Interviewer: The starting design is a 94-residue helical minibinder against a DUF4911 domain-containing protein from Geobacter.

Target: MTAPREAFRSFQVARKDIAYLHFVLESYEGLAVLSSADKSNGTVTVRYPSDLTETVNELLTALGTEIALKKVQGDGKQEICSTR

Starting binder: SVMRQLYKRNGKLAEHYIRLDKMEPTKERDAYMAQKASYSQQAGDIVMRIEEAEEAGSEGAMKEKAKLEKQGEALIKKMDALAAEMAAFLKANQ

Here is the predicted structure of the unmutated complex.
Amino acid sequence: MTAPREAFRSFQVARKDIAYLHFVLESYEGLAVLSSADKSNGTVTVRYPSDLTETVNELLTALGTEIALKKVQGDGKQEICSTR
Amino acid sequence: SVMRQLYKRNGKLAEHYIRLDKMEPTKERDAYMAQKASYSQQAGDIVMRIEEAEEAGSEGAMKEKAKLEKQGEALIKKMDALAAEMAAFLKANQ
Repeated sequence: MTAPREAFRSFQVARKDIAYLHFVLESYEGLAVLSSADKSNGTVTVRYPSDLTETVNELLTALGTEIALKKVQGDGKQEICSTR
Repeated sequence: SVMRQLYKRNGKLAEHYIRLDKMEPTKERDAYMAQKASYSQQAGDIVMRIEEAEEAGSEGAMKEKAKLEKQGEALIKKMDALAAEMAAFLKANQ
């Protein structure tokens, strides 16, 4: 499948940290968009252009030292249209 | 606006934070990272509460917004000082 060049990362994040995550992503002028798939579960999805994957990864790695960002668990990983 | 200024300062601190995260841990590096985390959390909280007050729109909410804006102005000064210290530290440790 030839998909748009977008990538997605999903995390379990405490409810209190969702607003902070949004604030941090917005601070990087259009780098990534936060999409909440299920507020009751605290699962959020970060969507960004795939050519910015390294920058987003660096930001999320650094942010992981501030708040708990737990990768979404499942039977397998969610499929991403553009694999890294 | 105070919210726009907080976003701008947080972006600058986050930029420095990423660089610090890549360095070998030291007591000084860790202290800067902790301070950034504290200021960024405060900034995000102020922005969220201002947005909530704007949506509510009541007279009490507008008084709360004004109080939050003053807190934001004080925080901006602290964020600017921290950004300068982080930049100097990063330059000295290139």

How does it sit?

Designer: Its first two helices lie against a mostly helical patch. Helix 1 runs from the target's F23 and S27 to its E58 and A62, while helix 2 meets the target's Y20, F23 and E66. Every structure and outcome here is computed, and nothing is measured.

Interviewer: What does Y7L+I18S+A43T do to the interaction?

Designer: It is predicted to loosen it greatly, leaving no reliable pose. Binder Y7 and A43 ordinarily touch target F23, and binder I18 covers target E58 and L59. Shrinking Y7 and I18 may sacrifice packing, but the mutations can't be judged separately.

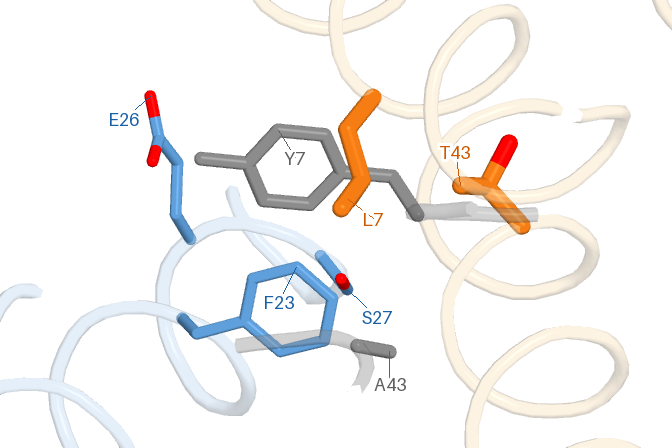
Y7L and A43T near target F23, E26 and S27, with old side chains gray, new ones orange and target residues blue. Only one of the repeated predictions is pictured each time, with dashes for its possible hydrogen bonds; the description keeps to bonds found in a majority of the models.

Interviewer: Y17D+K22L+M48L: gain, loss or wash?

Designer: A large predicted loss, with the placement uncertain. Aspartate replaces a ring beside target E66, inviting repulsion, and leucine cannot keep binder K22's salt bridge to target E58. M48L also alters a contact with target A19.

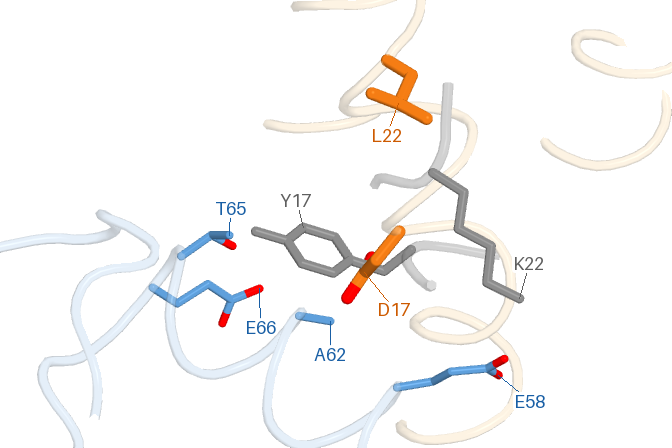
Y17D and K22L with target E58, A62, T65 and E66.

Interviewer: Is K36Q predicted to strengthen or weaken binding?

Designer: To weaken it sharply; no convincing complex forms. Binder K36 makes a salt bridge with target E66 and glutamine is neutral, so that charge pair probably matters.

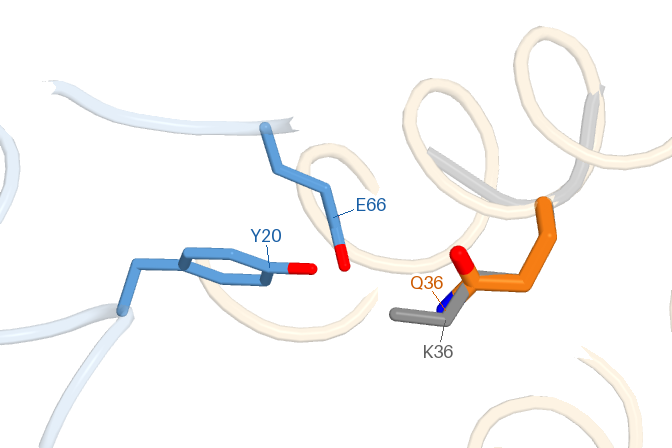
K36Q laid onto the earlier design's pose, with target Y20 and E66.

Interviewer: What does Y17M+S40P+G44K do?

Designer: The modelled interaction loosens drastically and the pose becomes doubtful. Position 17 loses its ring, proline may distort helix 2 at target Y20, and lysine adds bulk near target F23. Any could be responsible.

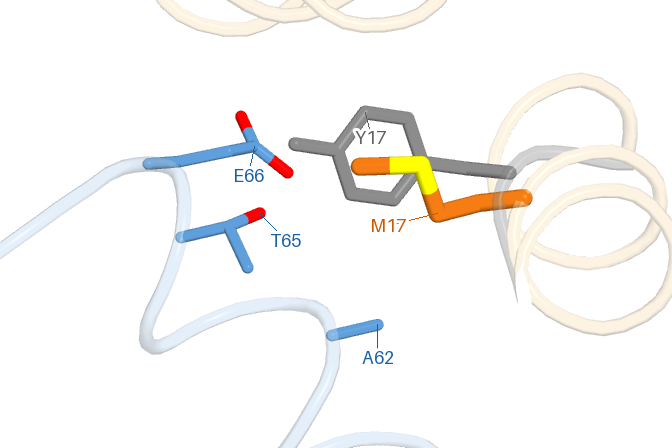
Y17M laid onto the earlier design's pose, with target A62, T65 and E66.

Interviewer: Y17K alone: gain or loss?

Designer: A heavy predicted loss, without a trustworthy pose. Binder Y17 rests on target A62 and E66 and hydrogen-bonds to T65. Lysine might seem suited to the glutamate, but apparently cannot replace the broad ring.

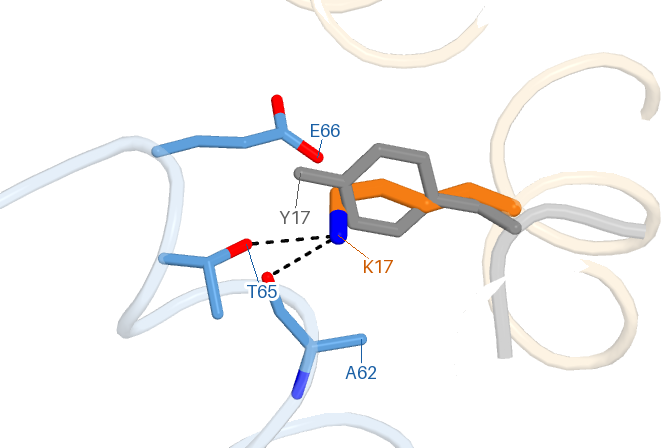
Y17K with target A62, T65 and E66.

Interviewer: Does N10H strengthen or weaken predicted binding?

Designer: It weakens it greatly, and the binder finds no dependable position. Binder N10 touches target F23 and hydrogen-bonds to S27. The bulkier histidine may fit poorly in this design.

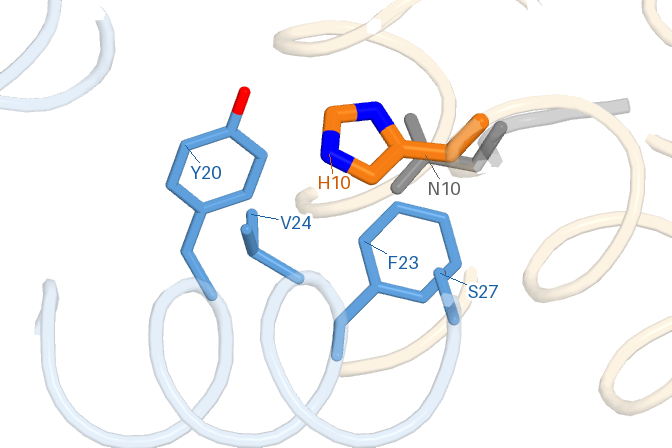
N10H with target Y20, F23, V24 and S27.

Interviewer: How does N10Q+M33F+G44A affect the interaction?

Designer: It is predicted to be far looser, with no settled arrangement. Glutamine could overreach target S27, while the other mutations enlarge binder residues that only graze target T65 and F23. The cause is unresolved.

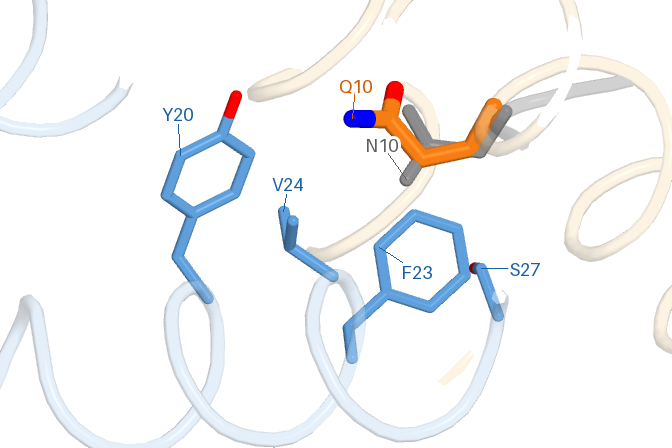
N10Q with target Y20, F23, V24 and S27.

Interviewer: G44S: gain, loss or wash?

Designer: A predicted gain, making this the current lead. Glycine hardly reaches target F23, whereas serine packs against both Y20 and F23. It seems to fill a small gap beside those rings.

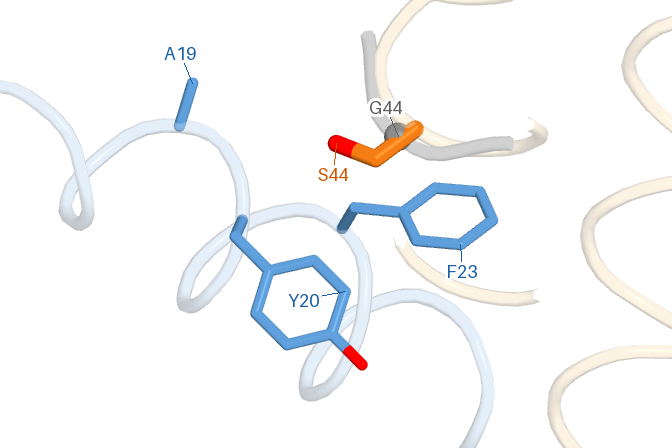
G44S with target A19, Y20 and F23.

Interviewer: On that lead, is L6G+A14P+A43K expected to strengthen or weaken binding?

Designer: To weaken it severely, leaving the pose undetermined. Glycine and proline can both destabilize helix 1, where binder A14 meets target Y28. Lysine at 43 may also crowd target F23.

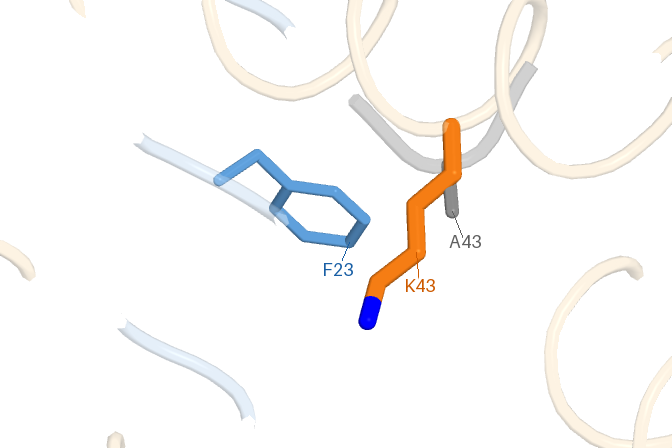
A43K laid onto the earlier design's pose, with target F23.

Interviewer: What does Y7R+N10H+Y17F do?

Designer: It loosens the predicted interaction. Binder R7 gains a salt bridge to target E26 but loses tyrosine's contact with S27. H10 keeps the S27 hydrogen bond and reaches target V24, so histidine can fit in this setting. F17 lacks the bond to target T65, and packing on target Y28 and E66 thins elsewhere. The new contacts apparently don't compensate.

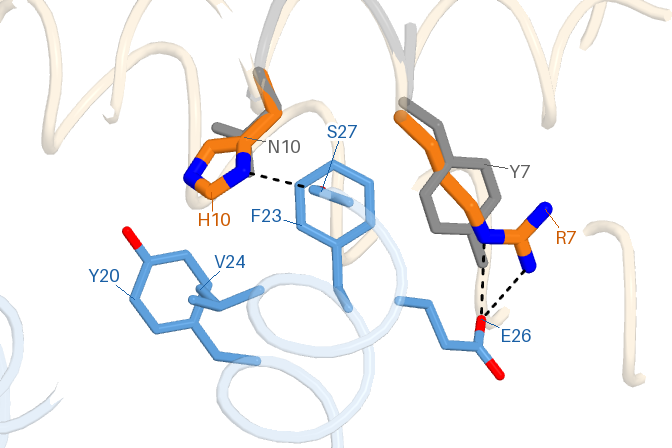
N10H and Y7R with target Y20, F23, V24, E26 and S27.

Interviewer: N10I+K36F+S44F: gain or loss?

Designer: A large predicted loss. Binder F44 reaches target A19 and new hydrogen bonds appear elsewhere, but I10 cannot bond to target S27, and F36 gives up the salt bridge to target E66. Losing those polar anchors plausibly outweighs the additions.

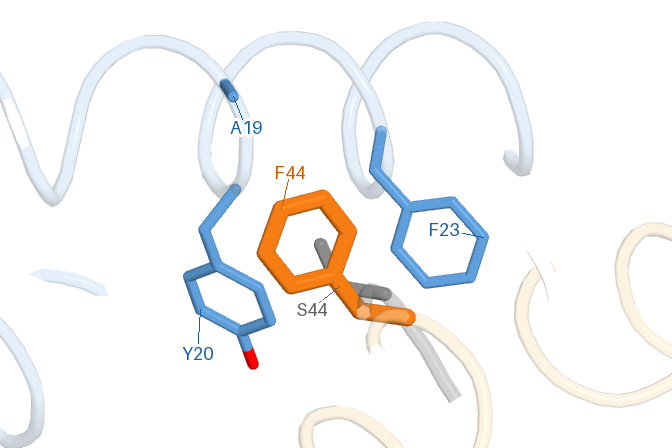
S44F with target A19, Y20 and F23.

Interviewer: Is Y17F+D21N+A43G predicted to strengthen or weaken binding?

Designer: To strengthen it, and this mutant becomes the current lead. Binder F17 gives up the hydrogen bond to target T65 but adds packing on L63. N21 still touches target A62 while removing a negative charge near an acidic surface. G43 largely withdraws from target F23, and binder K36 stops packing on E66. No mutation earns sole credit, but tyrosine's hydroxyl looks dispensable.

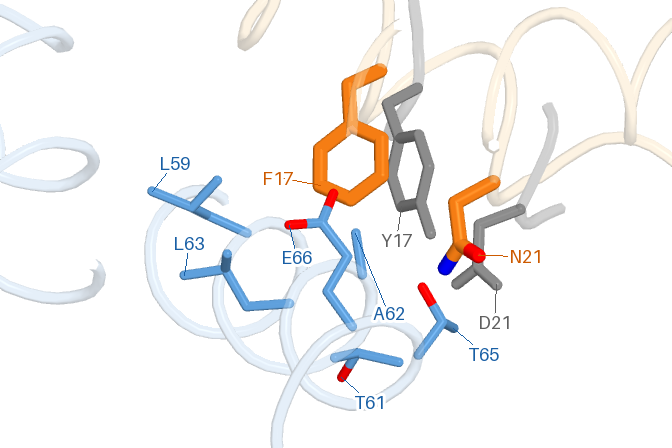
Y17F and D21N with target L59, T61, A62, L63, T65 and E66.

Interviewer: What does E15K+E24R+E59K do to the interaction?

Designer: It is predicted to tighten it, so all three carry into the current lead. Contacts don't explain why: binder K15 touches target Y28 as the glutamate does, and binder positions 24 and 59 have no persistent contact either way. A more positive binder may suit the target's E26, E58 and E66.

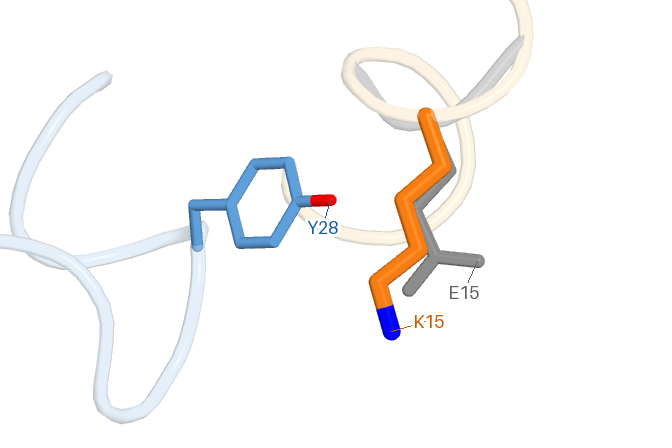
E15K with target Y28.

Interviewer: K22R: gain, loss or wash?

Designer: A predicted loss. Arginine keeps the salt bridge to target E58 but loses lysine's packing against it. Fit seems to matter here as well as charge.

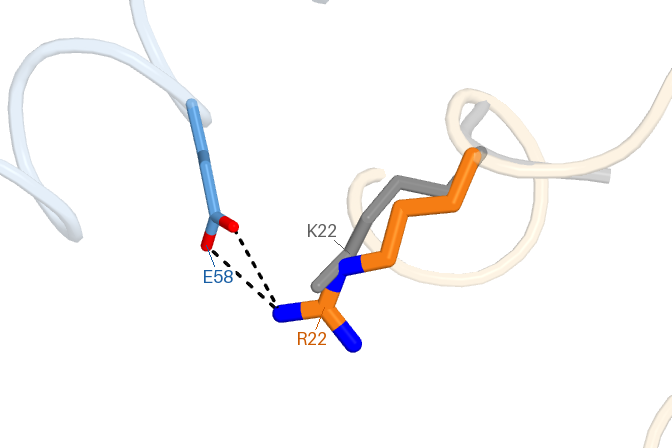
K22R with target E58.

Interviewer: Does Y7E+G11Y+F17H strengthen or weaken predicted binding?

Designer: It weakens it. Binder E7 keeps target F23 but loses E26 and S27, and the more polar H17 loses target L63. Binder K36's hydrogen bond to target Y20 also goes. Gains include Y11 packing on target S27 and Y28 and a salt bridge from binder R4 to target E29, but they seem insufficient.

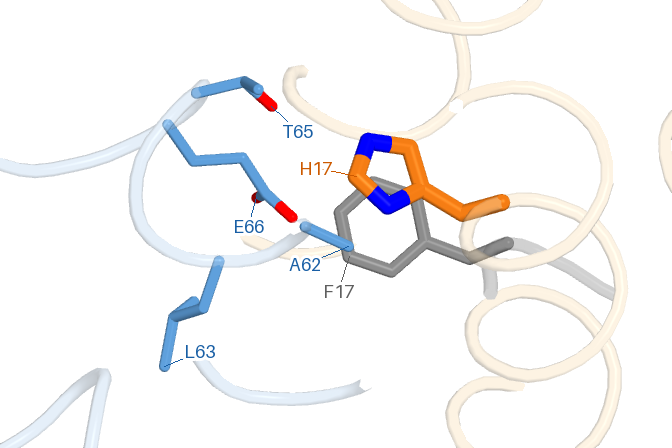
F17H with target A62, L63, T65 and E66.

Interviewer: What does G11P+S40T+M48H do?

Designer: It loosens the modelled interaction greatly. Each new residue adds contact: P11 with target S27 and Y28, T40 with F23, and H48 with A19. Yet binder K15, F17 and I18 lose their packing on target Y28, L63 and E58, respectively. Proline may be distorting helix 1, though it isn't tested alone.

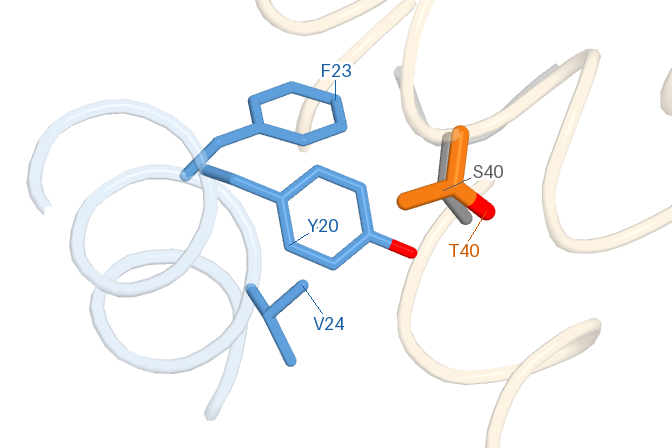
S40T with target Y20, F23 and V24.

Interviewer: Which design comes out best overall?

Designer: The one carrying E15K+Y17F+D21N+E24R+A43G+G44S+E59K. It is predicted to bind far better than the start, with a confidently modelled interface.

Final binder: SVMRQLYKRNGKLAKHFIRLNKMRPTKERDAYMAQKASYSQQGSDIVMRIEEAEEAGSKGAMKEKAKLEKQGEALIKKMDALAAEMAAFLKANQ

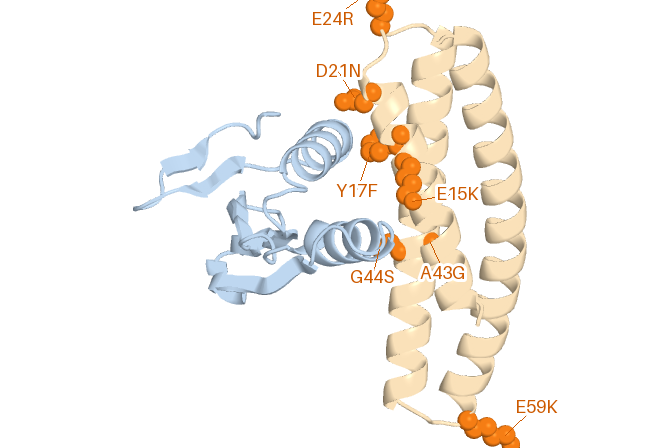
The whole final complex, target pale blue and binder pale orange, with side chains that differ from the start as orange spheres.

Interviewer: So what does this target want from a binder?

Designer: The predictions favor packing around its Y20 and F23, supplied by binder Y7, S40, Q41, V47 and a small serine at 44. They favor asparagine at 10, bonding to target S27, and a large aromatic at 17 over target A62 and L63, with hydrophobic I18 on target L59. Lysines at binder 22 and 36 suit target E58 and E66, and a more positive binder overall appears helpful.

They disfavor neutralizing K36, swapping K22 for arginine and putting charge at 17. Prolines in the contacting helices and bulk at 43 or 44 also look risky, although that evidence comes only from combined mutations.